# Mutating a minibinder against a Romboutsia collagen-like protein

The target is a collagen-like triple helix repeat-containing protein from Romboutsia.

Target sequence: ATGPQGPAGAQGATGPQGPAGPNVVADNADIYRVTNTAVISQGNTIPFDASLINSPSGAISFTNGNSTINLGANMTFFVRFTATSETGIPYAIGLRLNGLGINGSIASAQVADTSISNGAIVKTGATGGQLDLFVSFANQTISLLKFETSLQIIRLA

Starting binder: SGPYAGYSEEKLRRSLTGSELLIQWLQEELRRMADEPPEARESYEQSLAAAQRAAQRLRELLAAI

Computed backbone of the complex, before any changes:
Amino acid sequence: ATGPQGPAGAQGATGPQGPAGPNVVADNADIYRVTNTAVISQGNTIPFDASLINSPSGAISFTNGNSTINLGANMTFFVRFTATSETGIPYAIGLRLNGLGINGSIASAQVADTSISNGAIVKTGATGGQLDLFVSFANQTISLLKFETSLQIIRLA
Amino acid sequence: SGPYAGYSEEKLRRSLTGSELLIQWLQEELRRMADEPPEARESYEQSLAAAQRAAQRLRELLAAI
Repeated sequence: ATGPQGPAGAQGATGPQGPAGPNVVADNADIYRVTNTAVISQGNTIPFDASLINSPSGAISFTNGNSTINLGANMTFFVRFTATSETGIPYAIGLRLNGLGINGSIASAQVADTSISNGAIVKTGATGGQLDLFVSFANQTISLLKFETSLQIIRLA
Repeated sequence: SGPYAGYSEEKLRRSLTGSELLIQWLQEELRRMADEPPEARESYEQSLAAAQRAAQRLRELLAAI
């Protein structure tokens, strides 16, 4: 609806508001850890052992235990992640699409047991995309904590 | 005091080595991103500054032992 309406009885030059838009529940996913990870090294992806996916169009698909989330073609997604490691500090993680780092998505932890987060607006091309969370730097192995390691995806377009 | 309270000397030294290596990695990534817009580089620059502060703090803690 427009901003505050004027008083009743005045001229109504504005036509009726158009119909409500389509269903606003966009394809979405919550992808997370319910157990601590095994040790993970630099250059590995982060696996997720649980998920809640509401994506009837198939725009987001994921199989628990994998690291790769499949995204539909020619779409735009909002992606955020959080992670906490008790070991292997410092480290850095970031998002990749089709194995290529997504600029601006890196986050690093300098101290153990610190929650880090970042994200990106992810746009897929004609062949879609394989999204993962990647250990971009670690001098030692890391182990990510259950319930504090997750990734959320919402389709924007 | 601070976030490294209770760390053994060994853990402080490993943390410092890690921070120094992370600094080197971030500097190299920023060189590779020289032509990227400032917005794309900002998270790397913020991480670099944080890693540099961590390394300095760890050096100070180790010097006090």

All structures and binding outcomes here are computational predictions, and none has been measured in an experiment.

Round 1. The mutation A54K, in the binder's second helix, is predicted to be damaging. Ala54 rests against the target's Gln110, whereas lysine hydrogen-bonds to that residue's backbone. The binder's Trp25 gains contact with target Ala92, but its Pro3 and Tyr4 leave target Val111, and its Ala40 leaves target Asn103. These losses may outweigh the new bond, and alanine stays.

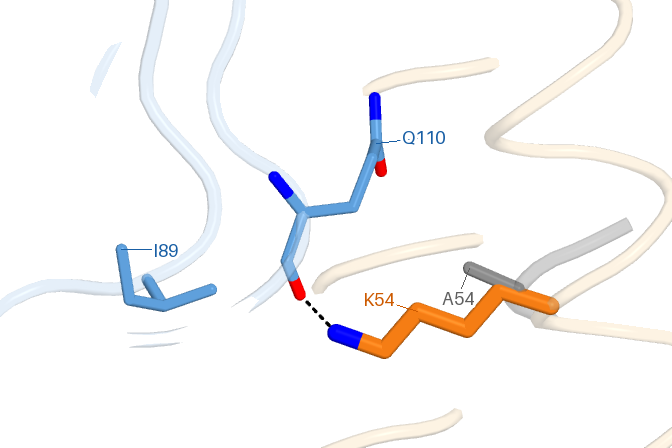
A54K with target Ile89 and Gln110, showing the old side chain in gray, the new one in orange and target residues in blue. Throughout, dashed lines are the polar contacts of just the one model drawn; a bond that most other predictions lack is treated as absent in the text.

Round 2. Together, L21F, A50N and A54V are predicted to be severely damaging. The binder's Leu21 lies against target Phe137, and both alanines meet target Gln110. All three replacements are larger, so crowding is plausible, but the variant cannot be placed reliably and no single mutation can be blamed.

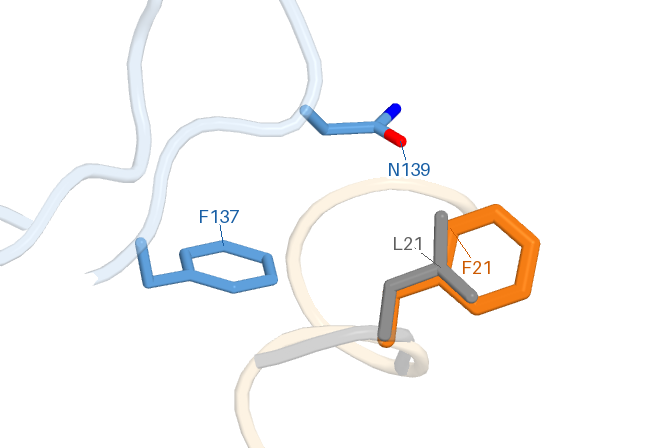
L21F with target Phe137 and Asn139.

Round 3. L22M, in the first helix, is predicted to be advantageous. Leucine touches the target's Pro90 and Phe137; methionine keeps both and also reaches Tyr91 and Ser108 on the target's strands. Its longer, flexible chain probably follows this surface more closely. The binder's Trp25 also picks up target Ala92, and this becomes the best design so far.

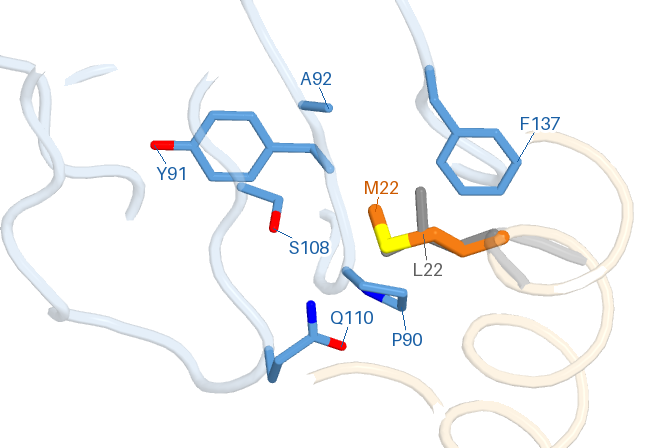
L22M with target Pro90, Tyr91, Ser108 and Phe137.

Round 4. The combination of R14Y, E36A and A54L is predicted to be highly damaging. Beforehand, the binder's Arg14 grazes target Asn139, its Glu36 hydrogen-bonds to target Asn103, and its Ala54 meets target Gln110. Alanine cannot make glutamate's side-chain bond, and leucine adds bulk at 54, but without a dependable model of the complex the cause stays open.

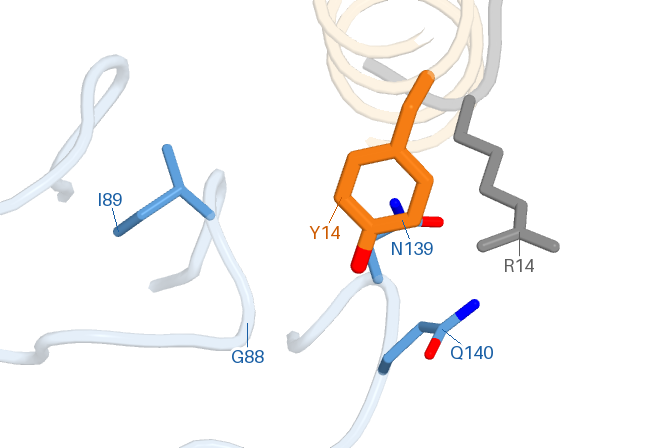
R14Y with target Gly88, Ile89, Asn139 and Gln140.

Round 5. G18W, L21V and S47K are predicted to be very damaging as a set. The binder's Gly18 skims target Pro90, Phe137 and Asn139, probably leaving little room for tryptophan. Valine shortens the side chain facing Phe137, and lysine replaces a serine that hydrogen-bonds to target Ser108. No trustworthy placement emerges to separate these possibilities.

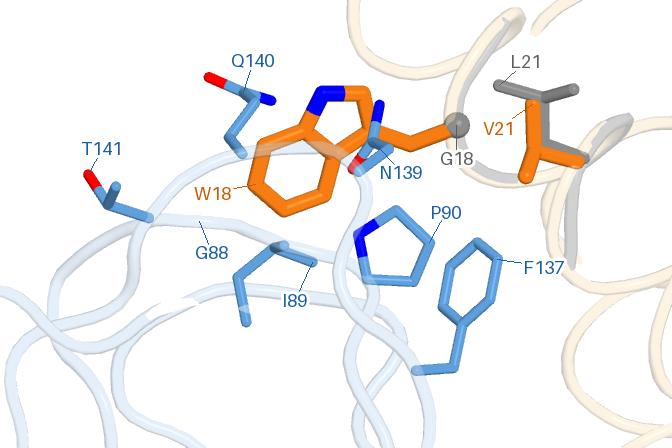
G18W and L21V overlaid on the earlier design's pose, with target Pro90, Phe137 and Asn139.

Round 6. M22L, E28R and R53Q are predicted to be tolerated, with essentially no change. Binder positions 28 and 53 have no lasting target contact before or after, while leucine at 22 gives up target Tyr91 and Ser108. Given round 3, the contacts do not explain why this costs nothing; the other mutations may compensate. The best design so far keeps Met22.

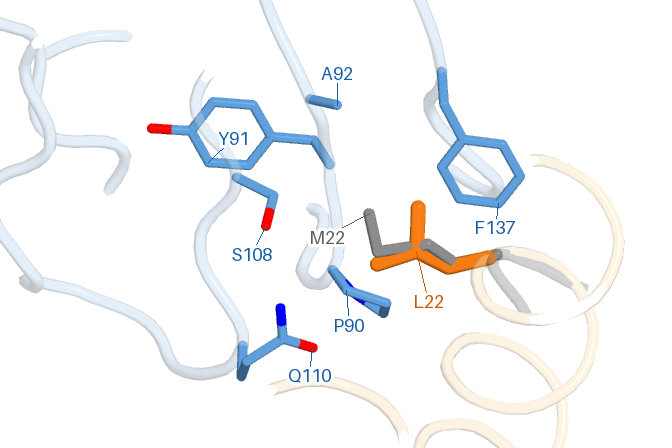
M22L with target Pro90, Tyr91, Ser108 and Phe137.

Round 7. Together, K11L, Q24E and M33L are predicted to be advantageous. The binder's new Leu11 brushes target Ile89, position 24 stays out of contact, and Leu33 touches target Asn103 more lightly than methionine does. Elsewhere, Tyr7 in the binder's opening loop settles on target Gly88 and hydrogen-bonds to the backbones of both Gly88 and target Ala112. This anchoring may outweigh losing the bond from binder Glu36 to Asn103 and the contact of binder Ala50 with target Gln110. No mutation can take sole credit, and all three are carried forward.

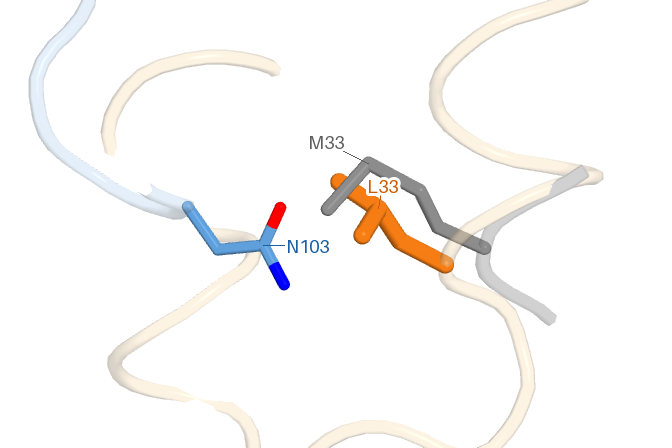
M33L with target Asn103.

Round 8. On its own, M22I is predicted to be severely damaging. Methionine spans the target's Pro90, Tyr91, Ser108 and Phe137, while the isoleucine variant finds no convincing placement. Unlike methionine and leucine, isoleucine branches right beside the backbone, which suggests that shape matters here as well as hydrophobicity.

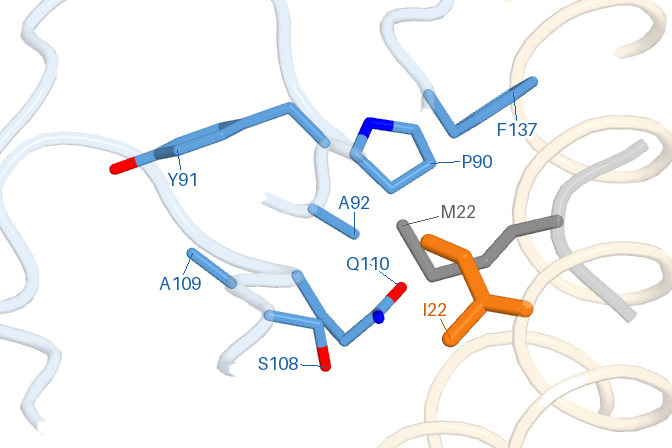
M22I with target Pro90, Tyr91, Ser108 and Phe137.

Round 9. For G18V, S19F and A51T, the predicted effect is strongly damaging. The binder's Ser19 hydrogen-bonds to target Gln110, which its Ala51 just reaches, and its Gly18 lies close to target Pro90, Phe137 and Asn139. Losing the serine hydroxyl and enlarging three small residues could prevent a close approach, though the resulting binding mode is uncertain.

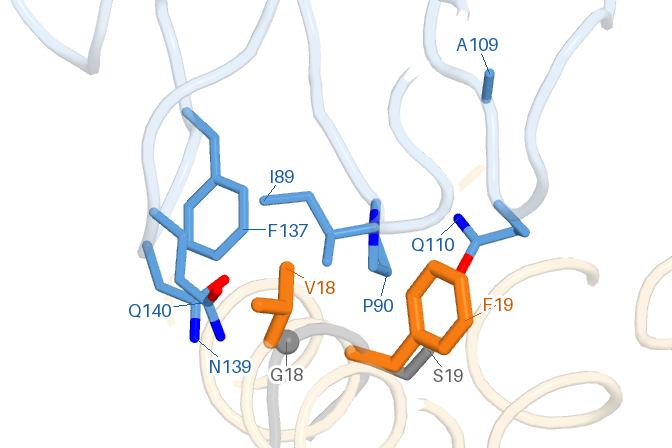
S19F and G18V overlaid on the earlier design's pose, with target Pro90, Gln110 and Phe137.

Round 10. Y7W, in the opening loop, is predicted to be highly damaging. Tryptophan leans on target Ile89 instead of bonding to the backbones of target Gly88 and Ala112. Binder Ala50 regains target Gln110, but the first helix loses bonds from Ser15 to Gly88 and from Ser19 to Gln110, plus Leu21's contact with target Asn139. A larger ring without the hydroxyl appears a poor substitute.

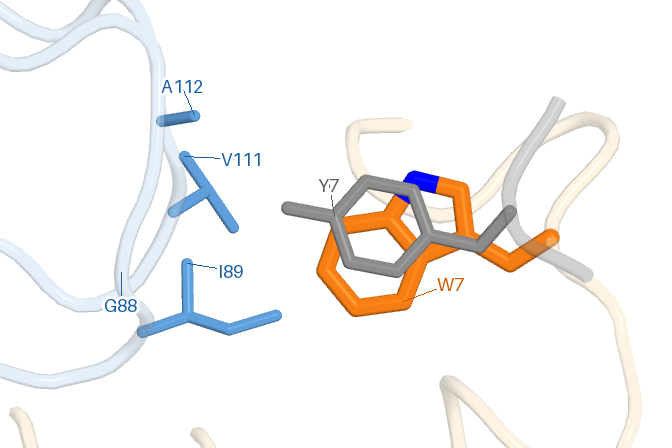
Y7W with target Gly88, Ile89, Val111 and Ala112.

Round 11. At the same position, Y7A is predicted to be very damaging. Alanine makes no stable contact, and the binder's Arg14, Ser15 and Ser19 lose their hydrogen bonds to target Gln140, Gly88 and Gln110, respectively. New contacts from binder Tyr4, Ser43 and Ala50 do not compensate. Tyr7 therefore seems to help position the first helix.

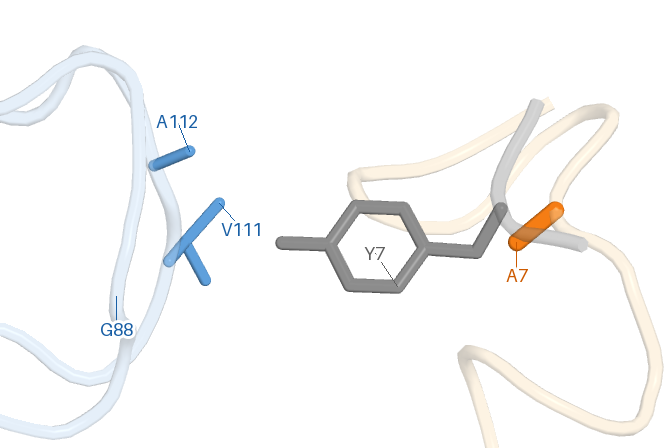
Y7A with target Gly88, Val111 and Ala112.

Round 12. The second-helix mutation Y44F is predicted to be damaging. Either ring lies against target Ile106, and binder Ser43 gains contact with target Gly104, yet the binder's Tyr7 loses its hold on target Gly88 and Ala112. That loss may account for the outcome, although the local contacts do not show why removing this hydroxyl would cause it.

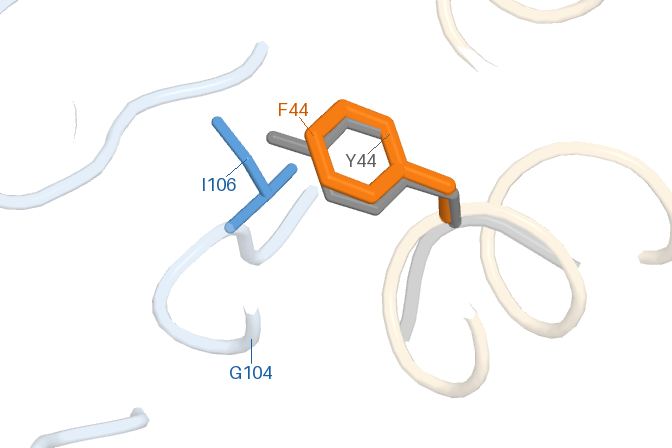
Y44F with target Gly104 and Ile106.

Round 13. S47F is predicted to be strongly damaging. It trades the second helix's hydrogen bond to target Ser108 for packing across target Ile106, Ala107 and Ser108. Meanwhile, binder Met22 loses Ser108 and binder Ser43 loses Ile106. The ring probably makes its contacts at its neighbors' expense.

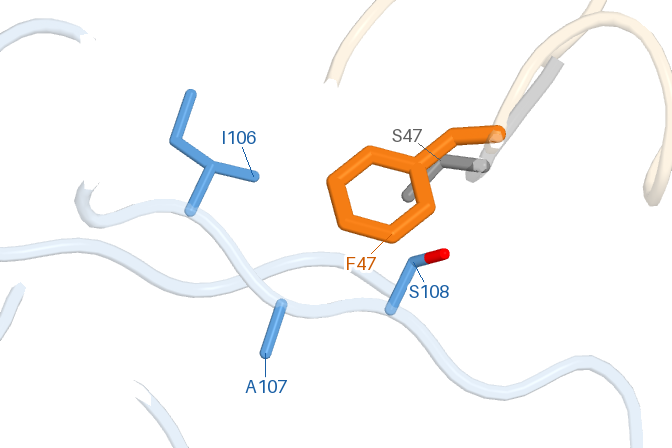
S47F with target Ile106, Ala107 and Ser108.

Round 14. In the opening loop, Y4Q is predicted to be severely damaging. Tyrosine covers the target's hydrophobic Val111, whereas polar glutamine finds no lasting partner. The binder's Tyr7 also releases target Gly88 and Ala112, suggesting that the two tyrosines hold this loop in place together.

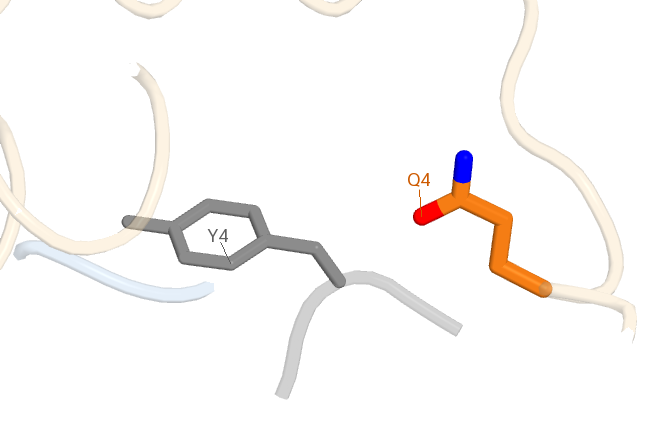
Y4Q, with the old binder overlaid on the new pose.

Round 15. A40R, in the second helix, is predicted to be tolerated and roughly neutral. Alanine makes a backbone-to-backbone hydrogen bond with target Gly104, while arginine only brushes target Asn103 and Gly104. That bond thus seems dispensable, but with nothing gained, the best design so far retains Ala40.

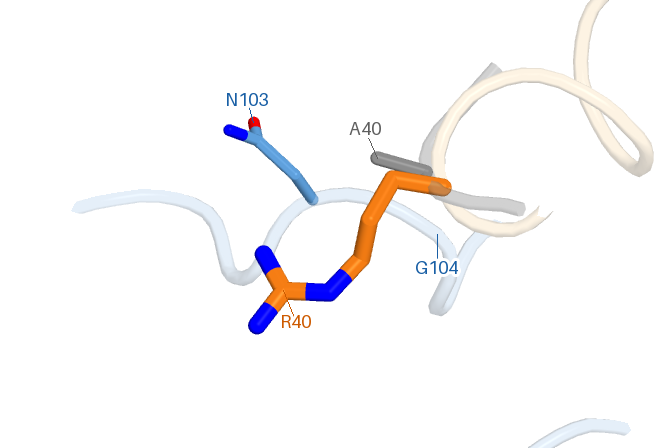
A40R with target Asn103 and Gly104.

Round 16. Combining L26M, R32I and S47R is predicted to be highly damaging. The original residues lightly touch target Ile106, graze target Asn103 and bond to target Ser108, respectively. The binder now sits differently: its Arg47 forms a salt bridge with target Asp30 and lies against target Tyr32 and Phe147, while its Met26 and Ile32 skim target Asp30 and Thr14. Arginine may not fit the original site, though its effect is not isolated.

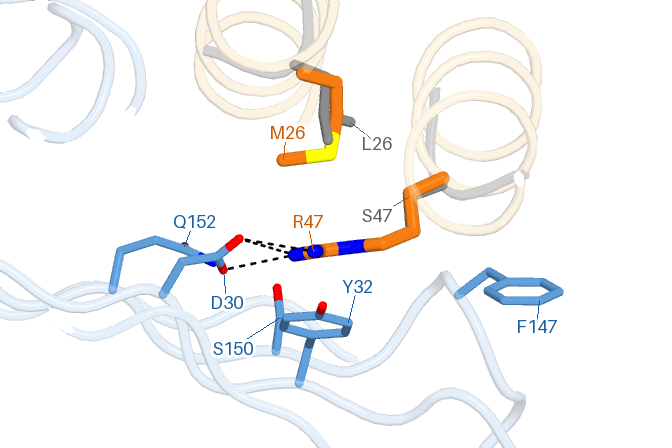
S47R and L26M with target Asp30, Tyr32 and Phe147, the old binder overlaid on the new pose.

Round 17. With R14Y, G18V and Y44F, the predicted result is very damaging, and the binder has no reliable placement. The mutations remove the arginine that bonds to target Gln140, add bulk near target Pro90 and alter the ring on target Ile106. Y44F alone does less harm, so the other two probably contribute.

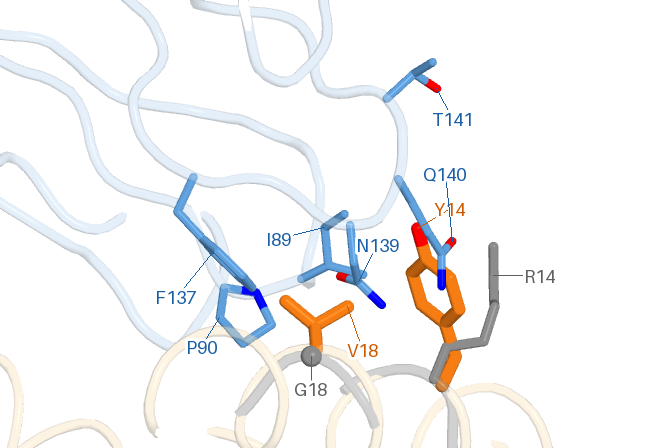
R14Y and G18V overlaid on the earlier design's pose, with target Pro90, Phe137 and Gln140.

Round 18. Y7Q is predicted to be severely damaging, leaving no well-defined complex. Glutamine can form hydrogen bonds, but it presumably lacks the reach and rigid ring with which tyrosine engages target Gly88 and Ala112.

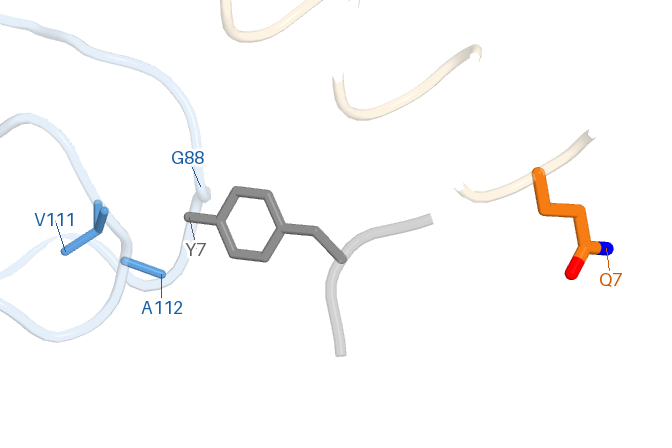
Y7Q overlaid on the earlier design's pose, with target Gly88, Val111 and Ala112.

The best design overall comes from round 7 and carries K11L, L22M, Q24E and M33L. Together these are predicted to be highly advantageous over the start, and the interface is modelled with confidence.

Final binder: SGPYAGYSEELLRRSLTGSELMIEWLQEELRRLADEPPEARESYEQSLAAAQRAAQRLRELLAAI

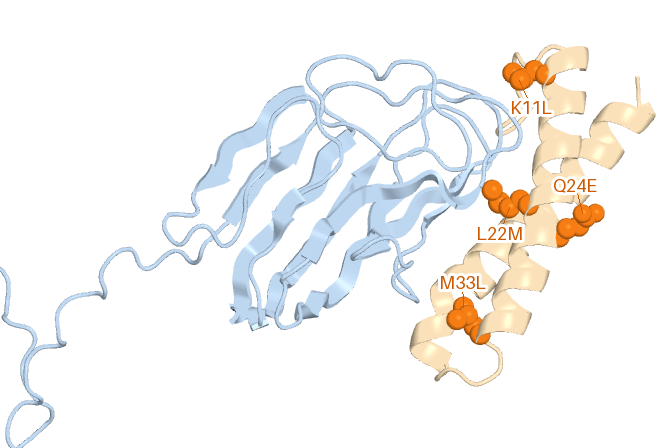
The final complex, with the target in pale blue, the binder in pale orange and side chains that differ from the start as orange spheres.

For this target, the predictions favor a hydrophobic center on the binder's first helix: Leu21, Met22 and Trp25 around target Phe137. At 22, flexible methionine is preferred, leucine is workable and isoleucine is disfavored. They also favor three binder tyrosines: Tyr4 on target Val111, Tyr7 bonded to the backbones of target Gly88 and Ala112, and Tyr44 on target Ile106. Every replacement tried for these is predicted to be damaging, even the aromatic ones.

Around that center, the predictions favor a small polar serine at binder position 47, facing target Ser108, and alanine at 54, facing target Gln110. The binder's Arg14, Ser15, Ser19 and Ser43 add hydrogen bonds, although none is tested alone. The modelled outcomes argue against loosening the opening loop or adding bulk at 47 and 54, and probably at 18 and 19, where the evidence comes only from combined mutations.